User: An arginine juts from a helix of my target, beside a tyrosine and a strand bearing two histidines. The target is a nuclear transport factor 2 family protein from a Chloroflexota bacterium.

Target sequence: MKRSATDEESIRGVATAYLESWLDGDGERMRGALHPDLAKRGLDYADGRPSGVHHLTADYMGRSAAKGPRPQFARTCEVTVLDIADNIASVKVMSEPFVDYLHLAKLEGRWSIVNVLYEDREPAN

Starting minibinder, 82 residues: GLENLTLAEAEALARRLLPDAARRYRFQFYRNRWGEAEATYYRIADYDEEELSEEEEEEALERIDAVFELLLEILNRNHHHQ

Backbone model:
């Protein structure tokens, strides 16, 4: 099915809110971008190598964001919409500290993030 | 000893310090790509404990946060400053 420009704008806005809320320490905005049943996973590391996977919830992400703003990171937020179907979408978000792959769902006309897989980026010199 | 606390030991200690929470939540202590220790929790799917009110649950999560913060400070004292 054809995607709409309104859907793409909403999807980009949700993805941007997800990253910006974390940078700004805005737990309420973070929770607003996430479906309550979010399944988020990220890589664990040992000796600089991926060693496992951890799980984060929407509630934890809201509480984590609220711990305070993170001005040490640049506010770069590169959103790439990889594909949009009728009611789901796949998005990549690149920020200074992270690469995030997101899956979004449209439920009752509202887009929110239902899955994340992320990894940390190597520190800049 | 605490001077050589591992992630597994921190997780075990968190479970001992938070026995009620450990029945309701799984705890994960891990390292990020920058070498810093972090922690997360999520609800156990098959838990059969009496449901908490929203207020009781918020208090429980606040206790988890406090214990995690302390253990992460110990795990990270040689990695960075806050």
């Amino acid at each position: 099915m054809k995607r709409s420009a309104t859907d793409e704008e909403s999807i980009r806005g949700v993805a941007t809110a997800y990253l910006e809320s974390w940078l700004d320490g805005d737990g309420e905005r973070m929770r607003g971008a996430l479906h309550p049943d979010l399944a988020k996973r990220g890589l664990d590391y040992a000796d600089g190598r991926p060693s496992g996977v951890h799980h984060l919830t929407a509630d934890y992400m809201g509480r984590s964001a609220a711990k305070g703003p993170r001005p040490q990171f640049a506010r770069t937020c590169e959103v790439t919409v990889l594909d949009i179907a009728d009611n789901i979408a796949s998005v990549k978000v690149m920020s200074e500290p992270f690469v995030d792959y997101l899956h979004l769902a449209k439920l009752e006309g509202r887009w929110s993030i239902v899955n994340v897989l992320y990894e940390d980026r190597e520190p800049a010199n | 000893g605490l001077e050589n606390l591992t992630l597994a030991e921190a997780e075990a200690l968190a479970r001992r310090l938070l026995p009620d929470a450990a029945r309701r939540y799984r705890f994960q202590f891990y390292r990020n790509r920058w070498g810093e220790a972090e922690a997360t929790y999520y609800r156990i799917a098959d838990y059969d404990e009496e449901e908490l009110s929203e207020e009781e649950e918020e208090e429980a999560l606040e206790r988890i946060d406090a214990v995690f913060e302390l253990l992460l400070e110990i795990l990270n004292r040689n990695h960075h400053h806050q």

Expert: Every structure and binding outcome here is predicted rather than measured. Each round's replacements are made in the best binder so far, called the reference, and judged against it.

User: Characterise the effect of Ala39Lys, Glu58Ile, Glu62Tyr and Asp65Leu on binding.

Expert: Very unfavourable: predicted binding suffers greatly, and no reliable pose emerges. Binder Glu58 and Asp65, on the third helix, form salt bridges with target Arg63 that hydrophobic side chains cannot make. That probably contributes, though the replacements aren't separated.

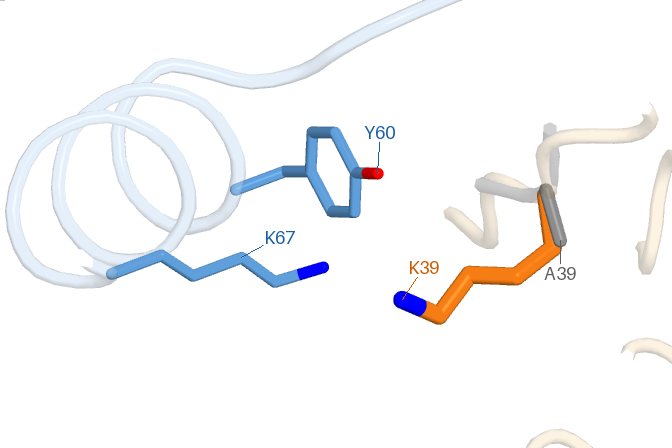
Ala39Lys near target Tyr60 and Lys67, with the old side chain gray, the new one orange and target residues blue. Dashes in these pictures mark polar contacts in a single prediction; a bond that most other predictions lack is treated as absent in the text.

User: Is the Asp65Glu variant worse at binding than the reference?

Expert: No, it's predicted to be better, and becomes the reference. Glutamate keeps the salt bridge to target Arg63 and also rests against that arginine, plausibly thanks to its extra methylene.

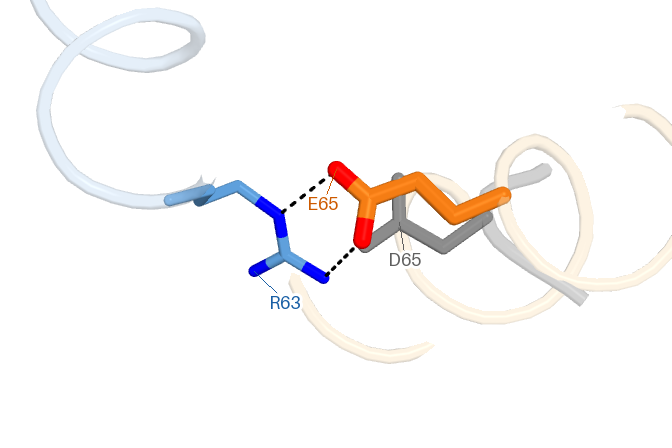
Asp65Glu beside target Arg63.

User: Are Glu9Asp, Trp34Gln, Ser53Thr and Ala60Met together deleterious?

Expert: No, they're neutral in the prediction, so the reference stays. At binder loop position 34, glutamine keeps tryptophan's contact with target Pro123 but loses target Pro97 and Asp120. Binder Glu65 also loses its packing. The other replaced positions make no lasting contact.

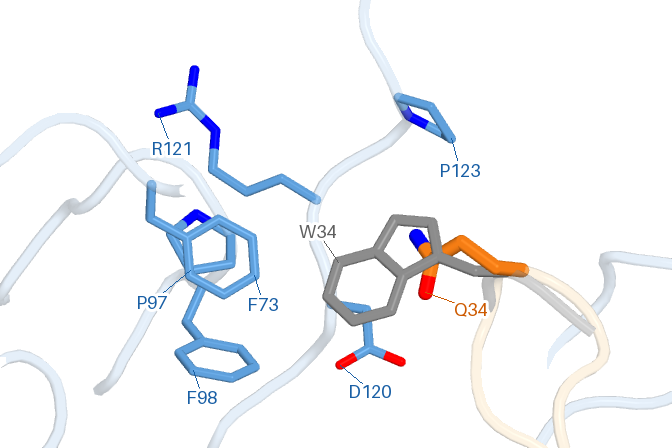
Trp34Gln near target Pro97, Asp120 and Pro123.

User: Would a variant with Gln28Ser, Tyr30Asn, Trp34Phe and Tyr41His be preferred for engaging the target?

Expert: No, the reference is predicted to bind far better; the variant cannot be placed reliably. Binder Gln28 and Tyr30 normally lie against target His54, and binder Tyr41 against target Tyr60. Smaller side chains may undermine both patches.

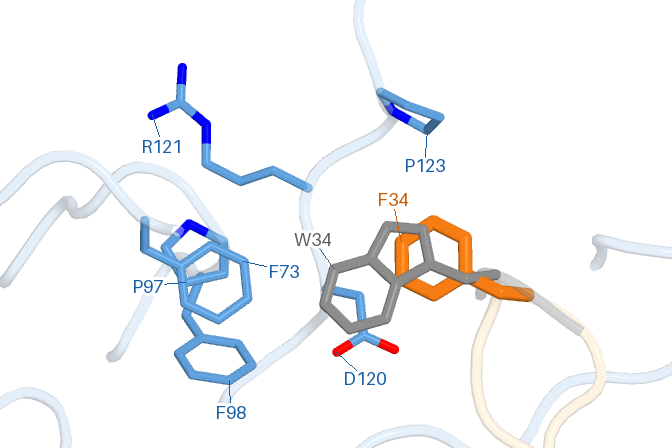
Trp34Phe near target Pro97, Asp120 and Pro123.

User: What is the effect of Gln28Leu alone?

Expert: Unfavourable: modelled binding suffers. On the binder's first strand, leucine still touches target His54 but lacks the amide that hydrogen-bonds to the backbone of target Val53 and His55. Binder Tyr30 and Thr40 lose hydrogen bonds too. This exposed backbone seems to need a polar partner.

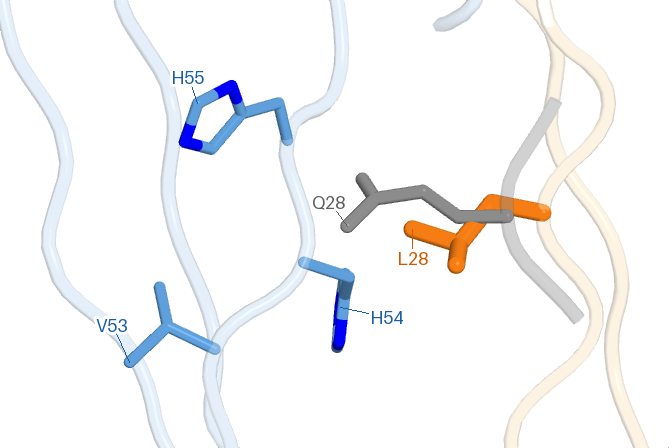
Gln28Leu beside target Val53, His54 and His55.

User: Is the Arg33Glu and Glu62Gln variant worse than the reference?

Expert: Yes, far worse by prediction, with no dependable pose. Binder Arg33 reaches from a loop to target Tyr45, Asp120 and Glu122, so glutamate there may be repelled by the acids. Binder Glu62 only grazes target Arg63, making it the weaker suspect.

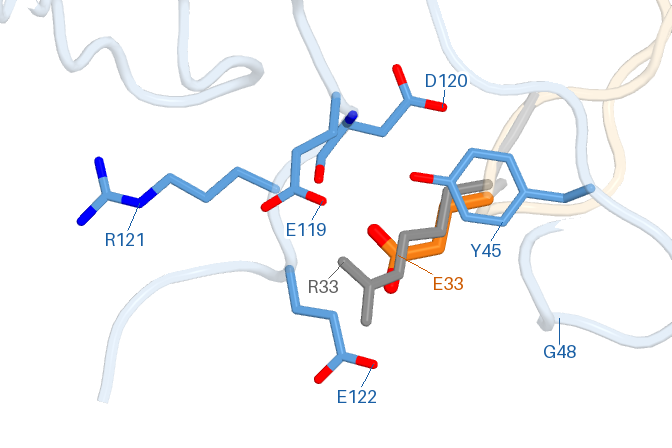
Arg33Glu near target Tyr45, Asp120 and Glu122.

User: Is combining Arg33Ala, Thr40Leu, Tyr41His and Glu62Asp deleterious?

Expert: Yes, predicted binding falls sharply. Binder Ala33 keeps its own backbone hydrogen bond but loses arginine's bond to the backbone of target Asp120 and its contact with target Glu122. Binder Leu40 and His41 lose hydrogen bonds to target His55 and Arg63 respectively, while binder Asp62 stays marginal. No single replacement can be blamed.

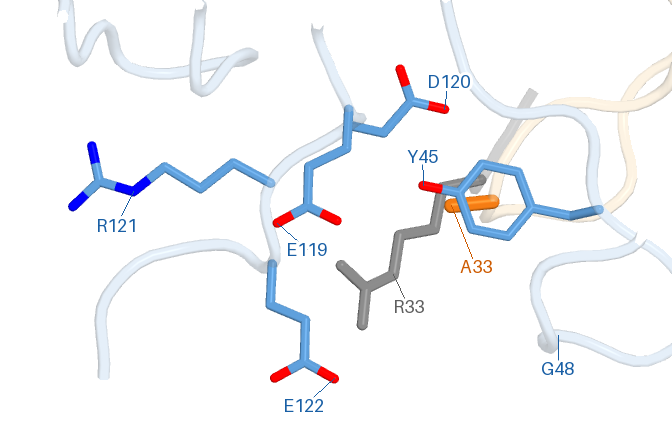
Arg33Ala near target Tyr45, Asp120 and Glu122.

User: Would Trp34Ala with Thr40Ala be preferred over the reference?

Expert: Yes, it's expected to bind better, and both replacements carry forward. Binder Ala34 gives up the tryptophan's contacts. Binder Ala40, on the second strand, keeps target Tyr60 but loses target Leu56 and the hydrogen bond to target His55, against which binder Gln28 now settles. With mostly losses, the contacts don't explain the gain.

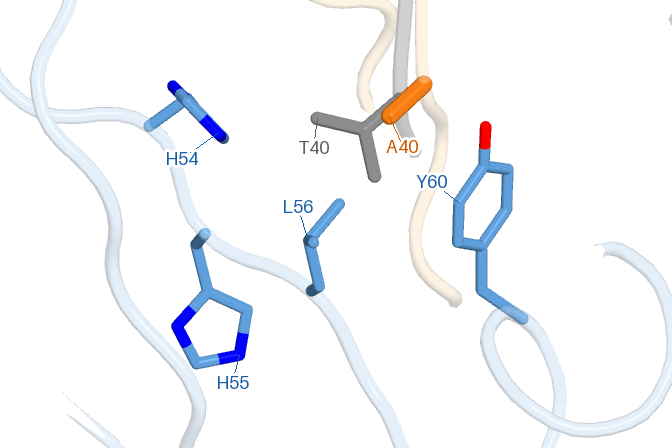
Thr40Ala near target His55, Leu56 and Tyr60.

User: Characterise the effect of Arg31Lys with Arg33Glu.

Expert: Strongly unfavourable: computed binding suffers badly, and the pose is uncertain. Binder Arg31 pairs with target Tyr45 backbone to backbone, which lysine could also do, so the charge reversal is again the likelier cause.

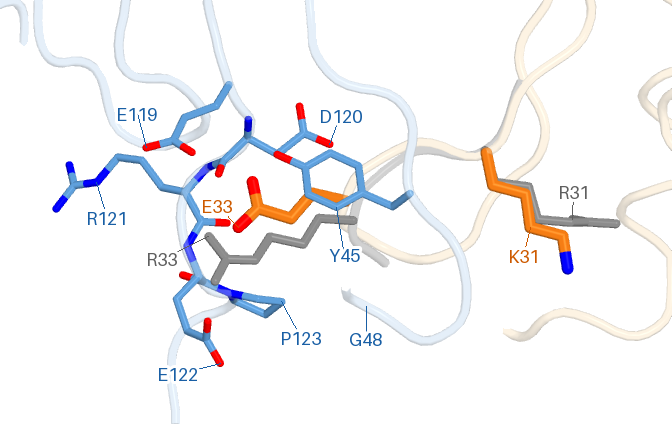
Arg33Glu and Arg31Lys, overlaid on the earlier design's pose, near target Tyr45, Asp120 and Glu122.

User: Does Tyr30Trp with Glu57Arg bind worse than the reference?

Expert: No, they're predicted to be comparable, so neither replacement is kept. Tryptophan covers target Asp44 and His54 as tyrosine does, suggesting that either ring serves. Binder position 57 has no consistent contact either way.

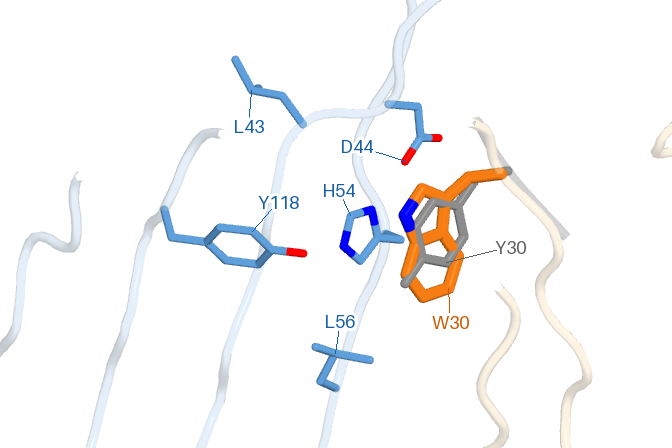
Tyr30Trp near target Asp44, His54 and Leu56.

User: Is Tyr30Trp with Ala45Glu, Tyr47Pro and Glu62Asp deleterious?

Expert: No, it's predicted to be advantageous, and all four enter the reference. Binder Trp30 now also reaches target Leu56, and binder Asp62 turns a glancing contact into a salt bridge with target Arg63. The two loop replacements stay off the interface. Either new contact may help, but this round isolates neither.

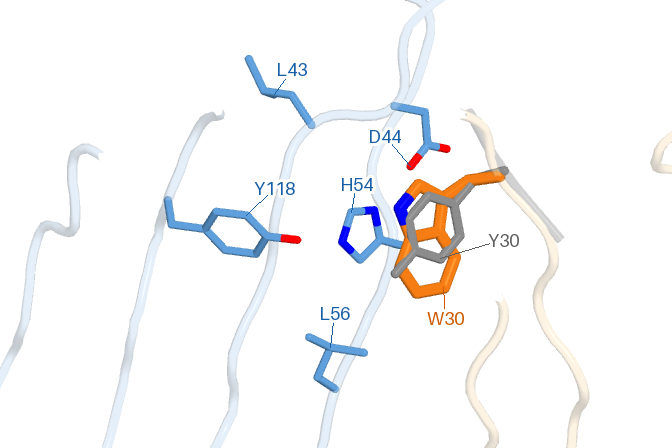
Tyr30Trp with target Asp44, His54 and Leu56.

User: Would Gln28Tyr, Trp30Met, Arg33Tyr and Glu58Ile together be preferred?

Expert: No, the reference binds far better in the model, and the variant finds no convincing pose. The binder surrenders an amide, an aromatic ring against target His54, its arginine by the acidic patch and an acid facing target Arg63. Any could matter.

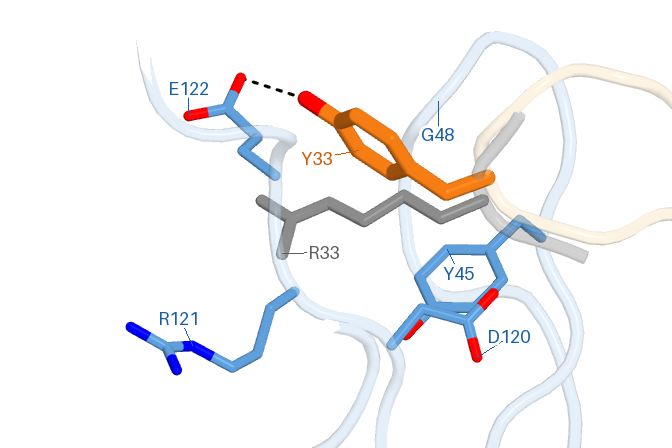
Arg33Tyr near target Tyr45, Asp120 and Glu122.

User: How does Glu69Asp affect binding?

Expert: It's neutral: predicted binding is essentially unaltered, and the reference stands. The aspartate, on the third helix, brushes target Lys67, where glutamate has no regular contact. Binder Glu65 loses its salt bridge to that lysine, suggesting that this bridge is dispensable.

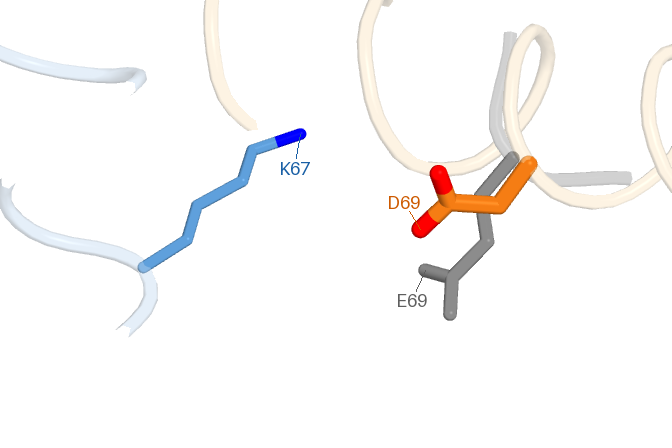
Glu69Asp near target Lys67.

User: Is Gln28Asn with Leu61Val worse than the reference?

Expert: Yes, it's predicted to be worse. Asparagine keeps the hydrogen bond to the backbone of target His55 but no longer nestles against target His54 and His55. Valine, like leucine, touches target Arg63, while the bridge to target Lys67 disappears. Glutamine's length may matter, though valine could share the blame.

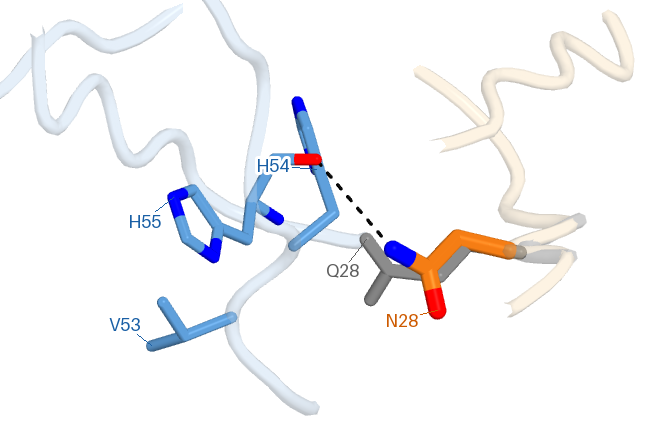
Gln28Asn beside target Val53, His54 and His55.

User: Are Trp30Tyr, Arg33His, Ala40Gln and Leu61Phe jointly deleterious?

Expert: Yes, severely so in the prediction, leaving no trustworthy pose. Histidine lacks arginine's reach and dependable charge, and the larger residues at binder positions 40 and 61 might crowd target Tyr60 and Arg63. The tyrosine, present in earlier references, is less suspect.

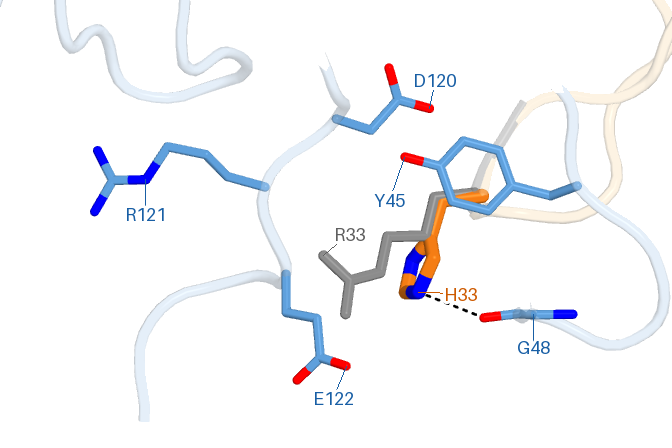
Arg33His near target Tyr45, Asp120 and Glu122.

User: Would Glu57Arg alone be preferred?

Expert: No; neither design is expected to bind better, so the reference stays. Arginine adds a salt bridge from the third helix to target Asp59, but binder Glu58 now sits near that same acid, perhaps cancelling the benefit.

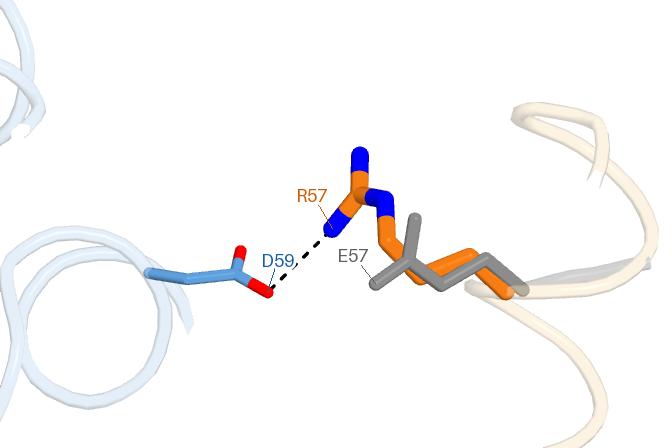
Glu57Arg beside target Asp59.

User: Characterise the effect of His80Arg.

Expert: Neutral: computed binding is about the same, and the replacement isn't kept. Neither side chain, in the binder's tail, holds on to the target. Binder Glu58 again approaches target Asp59, here without evident cost, so that repulsion may be minor.

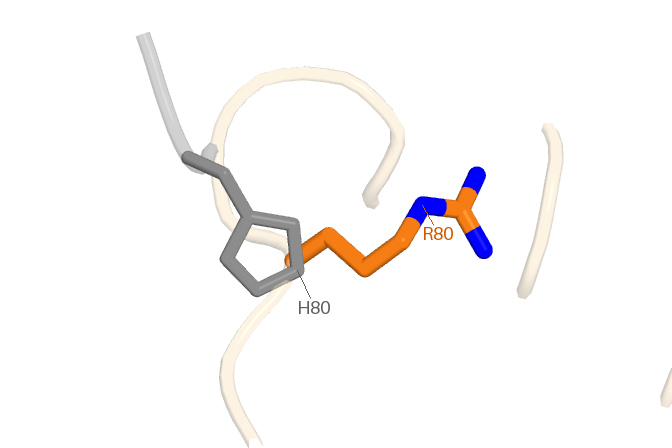
His80Arg, with the old binder overlaid on the new pose and no target residue near enough to draw.

User: Which design is best overall?

Expert: The one carrying Tyr30Trp, Trp34Ala, Thr40Ala, Ala45Glu, Tyr47Pro, Glu62Asp and Asp65Glu. It is predicted to bind far better than the start, with a confidently modelled interface.

Final sequence: GLENLTLAEAEALARRLLPDAARRYRFQFWRNRAGEAEAAYYRIEDPDEEELSEEEEEEALDRIEAVFELLLEILNRNHHHQ

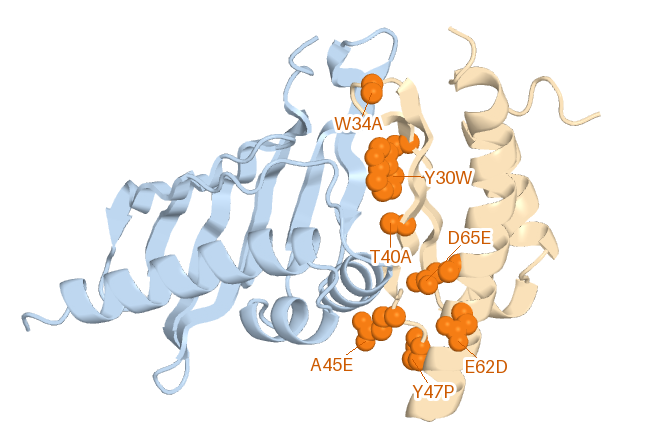
The final complex, with the target pale blue, the binder pale orange and side chains differing from the start as orange spheres.

User: What does this target want from a binder?

Expert: The predictions favour acids around target Arg63, supplied by binder Glu58, Asp62 and Glu65, with binder Leu61 and Tyr41 alongside. Target Tyr60 takes packing from binder Ala40 and Tyr41, plus a hydrogen bond with the backbone of binder Ala39.

Along the target's histidine-bearing strand, they favour binder Gln28 for its amide and apparently its reach, with aromatic rings at binder positions 30 and 42. Binder Arg31 pairs its backbone with target Tyr45, and binder Arg33 meets target Asp120 and Glu122. Every variant replacing Arg33 fares far worse, although none changes it alone. Binder position 34 needs no bulk.

The changes to avoid, by these predictions, are a hydrophobic or shortened side chain at binder position 28, loss or reversal of the charge at binder position 33, and hydrophobic replacements for the acids facing target Arg63.